A binder at this site has to cover small nonpolar side chains, chiefly proline and alanine, while accommodating the arginines, aspartates and histidines around them. The target is a metallo-beta-lactamase domain-containing protein from leotiomyceta, and the binder is a 64-residue minibinder that meets it with two helices. All structures and binding effects here are model predictions, not experimental findings.

Target sequence: MGSSSQDEVYVTVSALEAGQLTLPERLFITDADPEKKATVPSLSFLIQHPSSDGKVTKFVFDLGLKRDLTKYPPAQQAHISNRQPTILHPDCADSLRAGGLDPAKDIDIVMLSHVHWDHEGTPDDFPNSQFVVGSGTLHLLENGAPPHYPKAIFNPDLLPKDRTSELPPTRQESTTAAKSQTNHTWQPFAGFPNTVDFFGDGSLYVVDSPGHLFGHVNLLARLSHTKWVYLGGDCCHDPRILTGEKDIALYDDGHGGLRSVHVDTEQAKDTLAKIGPLLKKPCPVFAQGENEEPVEVEVIVAHDKGWREANKSKFFPGTL

Starting binder: GELGPNGLTAPEAERQRQFFIAVLEQLVADGAHGWAYFLAHEGRDGHPLSRDDVRYIEALIARN

Here is the predicted structure of the unmutated complex.
Amino acid sequence: MGSSSQDEVYVTVSALEAGQLTLPERLFITDADPEKKATVPSLSFLIQHPSSDGKVTKFVFDLGLKRDLTKYPPAQQAHISNRQPTILHPDCADSLRAGGLDPAKDIDIVMLSHVHWDHEGTPDDFPNSQFVVGSGTLHLLENGAPPHYPKAIFNPDLLPKDRTSELPPTRQESTTAAKSQTNHTWQPFAGFPNTVDFFGDGSLYVVDSPGHLFGHVNLLARLSHTKWVYLGGDCCHDPRILTGEKDIALYDDGHGGLRSVHVDTEQAKDTLAKIGPLLKKPCPVFAQGENEEPVEVEVIVAHDKGWREANKSKFFPGTL
Amino acid sequence: GELGPNGLTAPEAERQRQFFIAVLEQLVADGAHGWAYFLAHEGRDGHPLSRDDVRYIEALIARN
């Protein structure tokens, strides 16, 4: 299958418009103008994986915003009022259709990076897809995560119960092995201690990327012999945090302390430290043996407004 | 001006205010005090609550 090595398997990755929301910058980055807001995408991605039998598996990563804000729980709707304006169209399903795919028939797998409101989308658009989420996500949808998040902002019926599986836990204290757990195994790769070789052929890795929300995962996808893309979800909300120009904002938690938008700010920083080496060109985490071409990784976080504006040609049916 | 800081007209802002307060009251009744506090105080950029509304919610949290 690949163009450079007969043993390597590559995926095709396309960006999908999946809605936009408005972030007050003071809650996300240090040294922000306190009045500045940014309207940003919540990017979804289509990944196409060739199998040895010639079939193409179609895999969607994140679903963006729901097209109907009234379908969120009331407490979530109250939170969304602090994130206006939103842009609800095109949503993920619209974007797939515009590129010639029917989300109801053509999408095999949907994976969510995490289940915050702006990544959960409209799962009913995908009645024939298998849903895969990080360990602990189903418990989170059912119970919330007090004191971080009340049960009231989640919908326990968000995901189809008969077509949803969790990745296995990375830690023994995971509270629920979901009724349906995938057969994957966590292993070190590319400087990350916990990754899943999702298709078993090295073409797509799910990366345990904790700190933002319980169950948060990223993808590391191989595009060619020398190019990967890291789809970073909400590992941070602004690429200036990745480069070190800005840092994660802290603000009053209401109880005499400080918090960030991440459930565990220290853990989110540890995750970012593991992503940091991927930004170097050439990327040092990949082997640089004799006569080997340099490998580069493009890192894209879900809310990267600048990337969206500069890379319209990469949106489905276009490719990265 | 005619639009508030979140782009709503005065009648829209009042309907949103009433909805927001009802949500906060339910969150407090459910024991979700931290989130009720967060929502009441975060929204200098997005919610239509007055200072008196915020004090009302704070008092409600303190009593429960």
């Amino acid at each position: 299958m690949g163009s450079s090595s007969q043993d390597e398997v590559y995926v095709t990755v396309s960006a999908l418009e999946a809605g936009q929301l408005t972030l007050p910058e003071r809650l996300f980055i240090t040294d922000a103008d306190p009045e500045k807001k940014a309207t940003v995408p919540s990017l979804s991605f289509l990944i196409q994986h060739p199998s040895s039998d010639g079939k193409v598996t179609k895999f969607v990563f994140d679903l963006g915003l729901k097209r109907d804000l009234t379908k969120y729980p009331p407490a979530q709707q109250a939170h969304i009022s602090n994130r206006q304006p939103t842009i609800l169209h095109p949503d993920c399903a619209d974007s797939l259709r515009a590129g010639g795919l029917d989300p109801a028939k053509d999408i095999d797998i949907v994976m969510l990076s995490h289940v915050h409101w702006d990544h959960e989308g409209t799962p009913d658009d995908f009645p024939n897809s298998q849903f895969v989420v990080g360990s602990g996500t189903l418990h989170l949808l059912e119970n919330g995560a007090p004191p971080h998040y009340p049960k009231a902002i989640f919908n326990p019926d968000l995901l189809p119960k008969d077509r949803t599986s969790e990745l296995p836990p990375t830690r023994q204290e995971s509270t629920t092995a979901a009724k349906s757990q995938t057969n994957h195994t966590w292993q070190p790769f590319a400087g990350f201690p916990n990754t899943v070789d999702f298709f078993g052929d090295g073409s797509l890795y799910v990366v345990d990327s904790p700190g933002h929300l319980f169950g948060h995962v990223n993808l590391l996808a191989r595009l060619s012999h020398t190019k990967w893309v890291y789809l970073g979800g909400d590992c941070c909300h602004d690429p200036r945090i990745l480069t070190g120009e800005k840092d994660i904002a802290l603000y009053d938690d209401g109880h005499g302390g400080l918090r960030s938008v991440h459930v565990d700010t220290e853990q989110a920083k540890d995750t970012l430290a593991k992503i940091g080496p991927l930004l170097k060109k050439p990327c040092p985490v990949f082997a640089q043996g004799e006569n080997e071409e340099p490998v580069e990784v493009e890192v894209i976080v879900a809310h990267d407004k600048g990337w969206r504006e500069a890379n319209k040609s990469k949106f489905f049916p276009g490719t990265l | 001006g005619e639009l508030g800081p979140n782009g709503l007209t005065a009648p829209e802002a009042e309907r949103q205010r009433q909805f927001f307060i009802a949500v906060l009251e339910q969150l407090v009744a459910d024991g979700a005090h931290g989130w009720a506090y967060f929502l009441a105080h975060e929204g200098r950029d997005g919610h239509p609550l007055s200072r008196d509304d915020v004090r009302y919610i704070e008092a409600l949290i303190a009593r429960n």

Each mutant is built on, and compared with, the best design so far, called the template.

## Glu42 to Asp

Glu42, in the binder's second helix, rests against target Leu27 and Asn82, hydrogen-bonds to Asn82 and forms a salt bridge with Arg83. With Asp here, interaction with the target is predicted to be favoured.

Asp42 loses Leu27 but keeps the salt bridge and the packing against Asn82, and its backbone hydrogen-bonds to target Arg26. Being one methylene shorter, it may let the helix settle closer without sacrificing the charge pair. This mutant becomes the template.

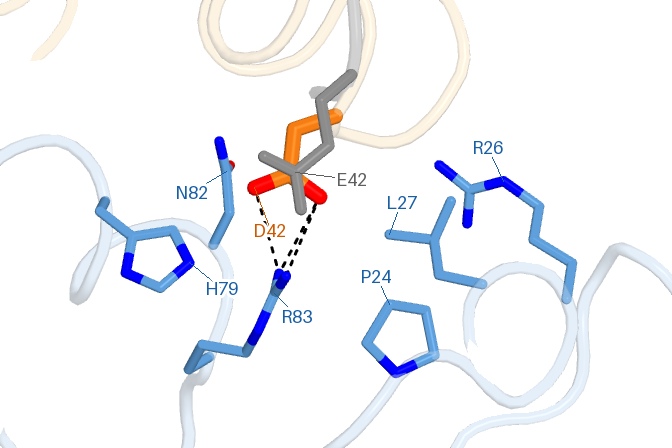
Glu42 to Asp, with the old side chain gray, the new one orange, and target residues including Arg26, Asn82 and Arg83 blue. In every panel, a dashed line is a polar contact in that particular model; a bond that most other predictions lack is treated as absent in the text.

## Gly34 to Glu

Gly34, in the same helix, only grazes target His255. The Glu mutant should, by prediction, bind more avidly than the template.

Glu34 reaches target Pro147, His148, Asp253 and Arg259, with hydrogen bonds to His148 and His255 and a salt bridge to Arg259. These gains apparently outweigh the nearby negative charge of Asp253 and a lost contact between binder Leu27 and target Pro150. The mutation is kept.

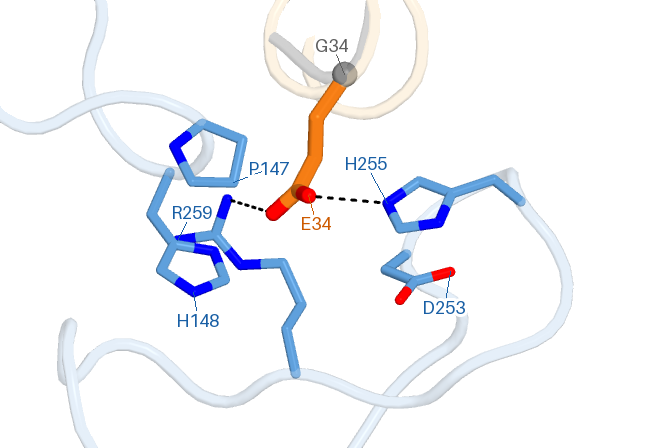
Gly34 to Glu among target Pro147, His148, Asp253, His255 and Arg259.

## Pro48 to Ile

Pro48 lies in a binder loop and makes no lasting contact with the target. On this prediction, Ile would make binding stronger.

Ile48 lies against target Ser81 and Asn82. Elsewhere, binder Leu27 regains target Pro150 and binder Asp45 packs against target Arg26, although Glu34 lets go of target His148. Either the added packing or release from proline's backbone constraint could be responsible. Ile48 joins the template.

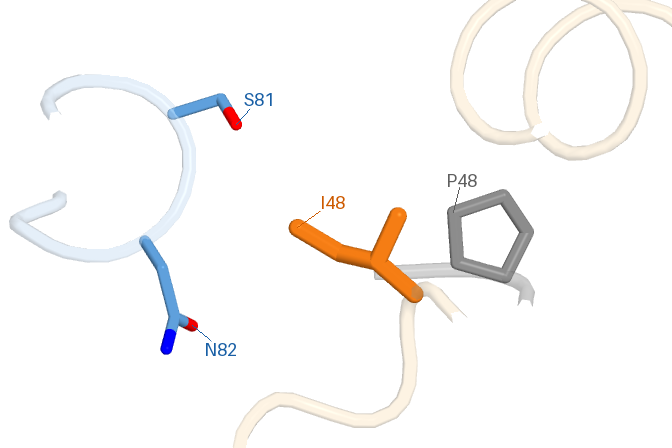
Pro48 to Ile beside target Ser81 and Asn82.

## Ala32 to Ile

Ala32, in the loop between the two helices, touches target Pro150. The modelled grip of the Ile variant loosens sharply.

Ile32 still touches Pro150, but binder Glu34 loses its packing against target Asp253 and Arg259, and binder Tyr37 also leaves Asp253. The branched side chain probably displaces the start of the second helix. Ala32 stays.

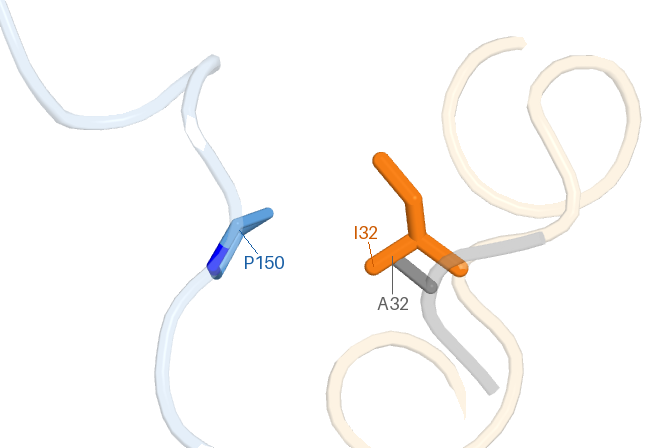
Ala32 to Ile next to target Pro150.

## Phe20 to Thr and Trp35 to Tyr

Phe20, in the first helix, contacts target Ala78, while Trp35, in the second, spans target His79, Tyr149, Pro150 and Ile153. With Thr and Tyr in their respective places, interaction is predicted to be favoured.

Thr20 retains Ala78, Tyr35 retains only Pro150 and Ile153, and binder Gln16 now meets target Ser81. Smaller side chains may seat the helices more comfortably, but the contacts do not clearly explain the gain, and neither mutation can be credited alone. Both are carried forward.

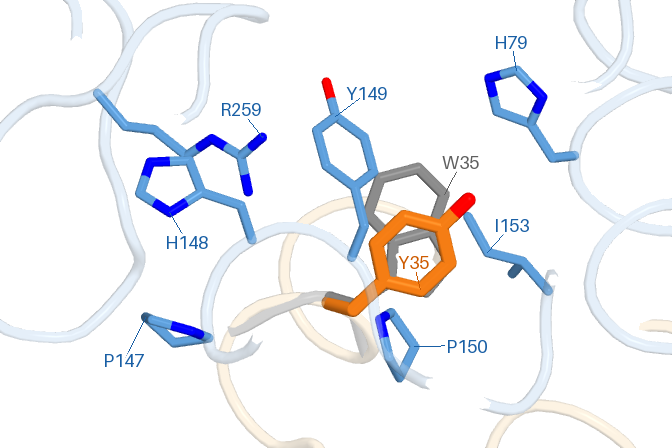
Trp35 to Tyr with target residues including His79, Tyr149, Pro150 and Ile153.

## Val23 to Leu

Val23, in the first helix, nestles against target Pro74, Ala75 and Ala78. The Leu mutant is expected to bind far less avidly than the template.

Leu23 holds only Ala75, and binder Thr20 loses target Ala78. Against such small residues, a longer side chain probably props the helices apart, so extra hydrophobic surface brings no benefit. The template keeps Val23.

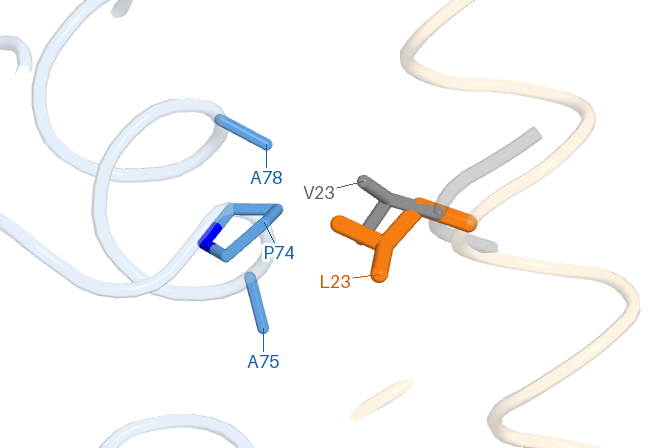
Val23 to Leu facing target Pro74, Ala75 and Ala78.

## Tyr35 to Glu

Binder Tyr35 covers target Pro150 and Ile153. On this prediction, Glu would make binding much weaker.

Glu35 keeps only Pro150, and the binder shifts position. Binder Leu27 and Ala32 leave target Pro150 and Val23 leaves target Ala78, while Asp42 gains hydrogen bonds to target His79 and Asn82. The likely cost is replacing a ring with a carboxylate, which prefers water to a nonpolar patch. Tyr35 remains.

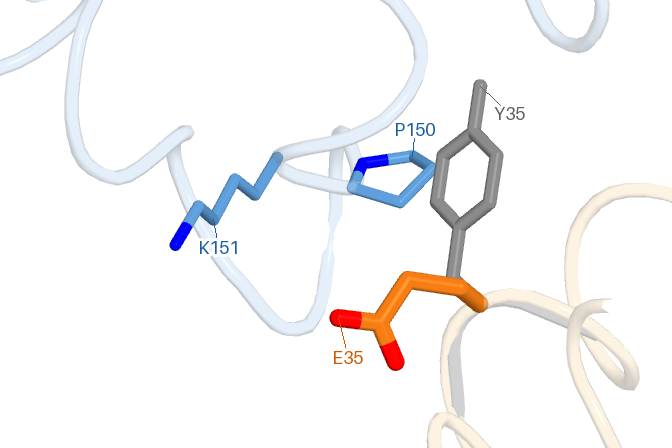
Tyr35 to Glu near target Pro150 and Lys151, with the old binder superimposed on the new pose.

## Val23 to Phe

Here an aromatic ring replaces the valine that touches target Pro74, Ala75 and Ala78. The computed grip of the Phe variant loosens greatly.

Phe23 keeps Ala75 and reaches target Ala152, but abandons Pro74 and Ala78. Despite some new contacts elsewhere, binder Phe19, Ala32 and Glu34 lose target Gln77, Pro150 and Pro147, respectively. As with Leu, the side chain seems too large for the space, and the template is unchanged.

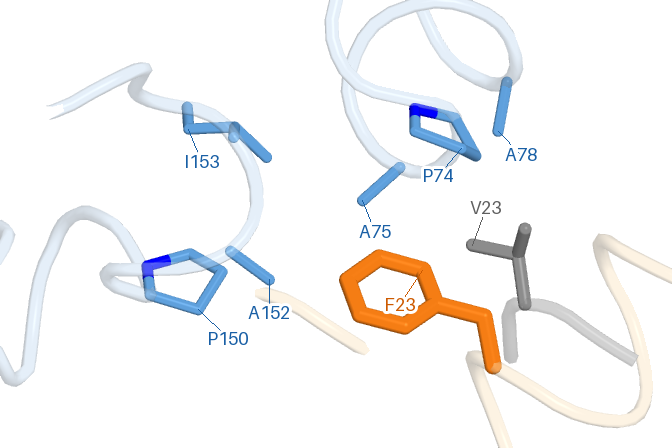
Val23 to Phe with target residues including Pro74, Ala75, Ala78 and Ala152.

## Phe19 to Tyr

Phe19, in the first helix, lies across target Pro74, Gln77 and Ala78. Under the Tyr variant, the predicted interaction is essentially unaffected.

Tyr19 touches the same residues, suggesting that the ring does the work and the hydroxyl adds little. The template retains Phe19.

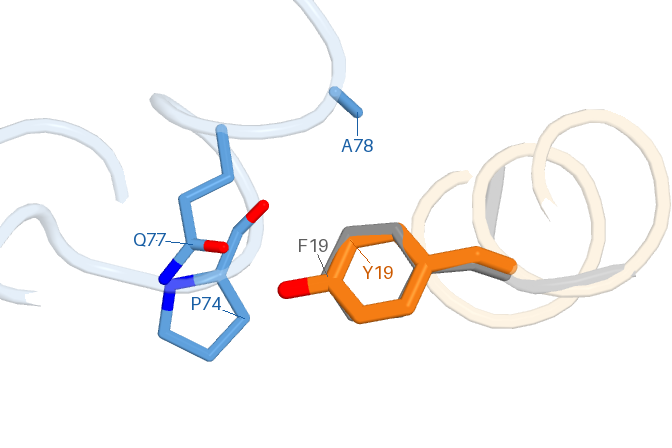
Phe19 to Tyr against target Pro74, Gln77 and Ala78.

## Phe19 to Asp and Leu39 to Tyr

Phe19 covers target Pro74, Gln77 and Ala78, and Leu39, in the second helix, meets target Ala78 and His79. On this prediction, the two mutations together would make binding much weaker.

Asp19 finds no stable partner, while Tyr39 keeps leucine's contacts and adds a hydrogen bond to the Ala78 backbone. Binder Thr20 and Val23 lose target Ala78 and Pro74, respectively. Losing the ring at position 19 plausibly loosens the first helix, but crowding by Tyr39 cannot be excluded. Neither mutation is kept.

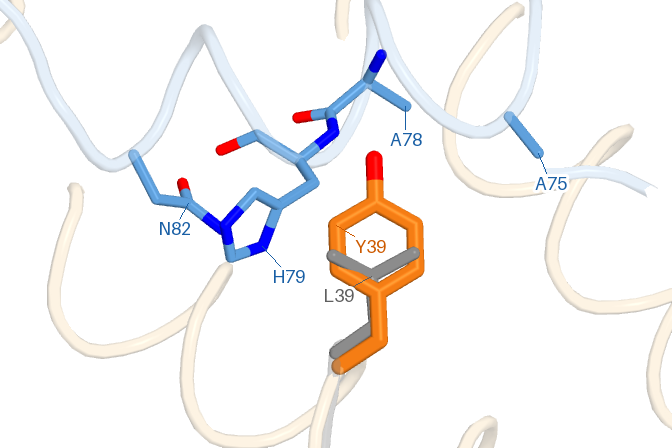
Leu39 to Tyr near target Ala75, Ala78, His79 and Asn82.

## Tyr35 to Ile

This mutation puts a branched aliphatic side chain where Tyr35 meets target Pro150 and Ile153. The mutant is expected to bind far less avidly than the template.

No reliable bound arrangement emerges, so there are no contacts to explain the result. Since Trp and Tyr are accommodated while Glu and Ile fare poorly, the position probably needs a broad ring, with hydrophobicity alone insufficient. Tyr35 stays.

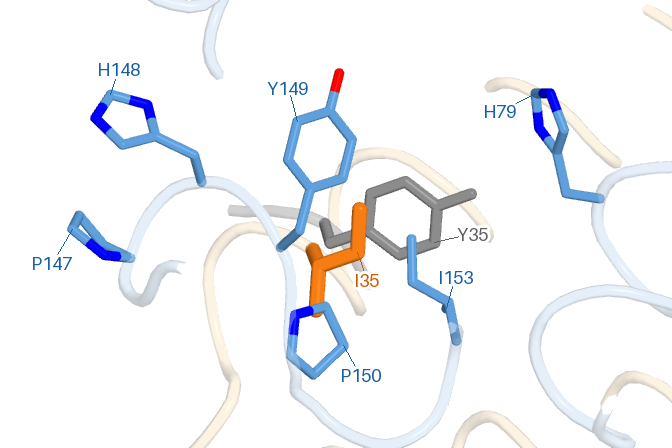
Tyr35 to Ile with target residues including His79, Pro150 and Ile153.

## Glu34 to Arg

In the template, Glu34 touches target Pro147 and the like-charged Asp253, hydrogen-bonds to His255 and pairs with Arg259. The modelled grip of the Arg variant neither tightens nor loosens appreciably.

Arg34 keeps Pro147 and the His255 hydrogen bond, and also packs against that histidine. Reversing the charge removes both the salt bridge and the repulsion, effects that may roughly cancel. Glu34 is retained.

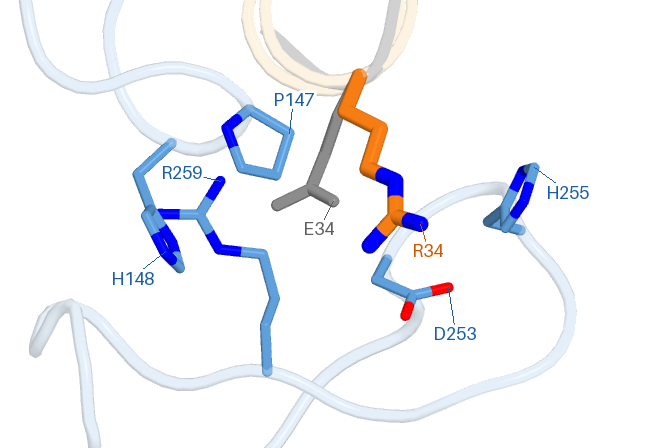
Glu34 to Arg among target Pro147, His148, Asp253, His255 and Arg259.

## Glu34 to His

A largely neutral ring now replaces the glutamate that contacts target Pro147, Asp253, His255 and Arg259. Under the His variant, interaction is predicted to be about the same.

His34 also touches Pro147 and His255 and hydrogen-bonds to the latter. Glu, Arg and His share the Pro147 contact and this hydrogen bond, which suggests that reach and hydrogen bonding matter more here than charge. The template is unchanged.

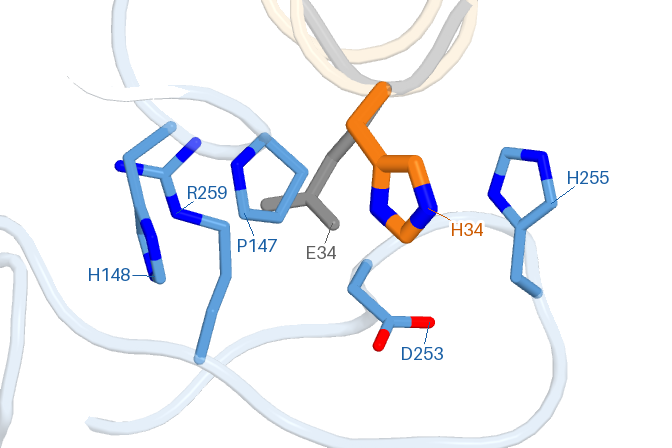
Glu34 to His beside target Pro147, His148, Asp253, His255 and Arg259.

## Asp42 to His

Binder Asp42 packs against and hydrogen-bonds to target Asn82, and forms a salt bridge with Arg83. The His mutant should, by prediction, bind less avidly than the template.

His42 instead contacts target Leu27 and Tyr251 and hydrogen-bonds to the Asp252 backbone, while its own backbone bonds to target Arg26. These contacts apparently cannot replace Asn82 and the charge pair, which both Asp and Glu engage. Asp42 stays.

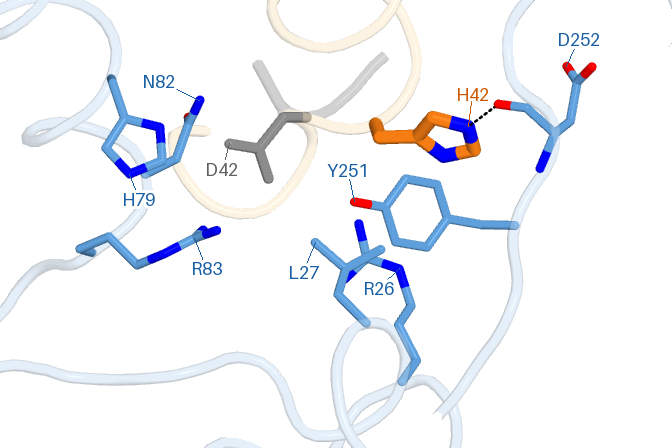
Asp42 to His with target residues including Leu27, Asn82, Arg83, Tyr251 and Asp252.

## What this target wants

The best design of the series combines Phe20 to Thr, Gly34 to Glu, Trp35 to Tyr, Glu42 to Asp and Pro48 to Ile. Its interface is confidently modelled, and it is predicted to bind far better than the starting binder.

Final binder: GELGPNGLTAPEAERQRQFTIAVLEQLVADGAHEYAYFLAHDGRDGHILSRDDVRYIEALIARN

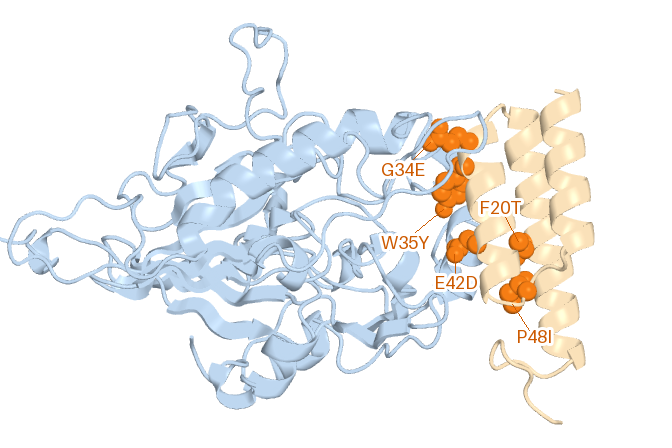
The final complex, with the target pale blue, the binder pale orange and side chains that differ from the start as orange spheres.

The predictions favour closely fitted packing on two nonpolar patches. Against target Pro74 through Ala78, they favour Phe or Tyr at binder position 19 and a compact Val at 23, with Thr20 and Leu39 alongside. At target Pro150 and Ile153, they favour an aromatic ring at binder position 35 and a small Ala at 32.

Among the polar contacts, they favour a short acid at binder position 42, facing target Asn82 and Arg83, and a hydrogen-bonding side chain at 34 that reaches target Pro147 and His255, whatever its charge. Ile is preferred to Pro at 48, although it has no steady contact in the final complex.

The predictions argue against extra bulk at 23 or 32, losing the ring at 35 or the acid at 42, and combining Asp19 with Tyr39.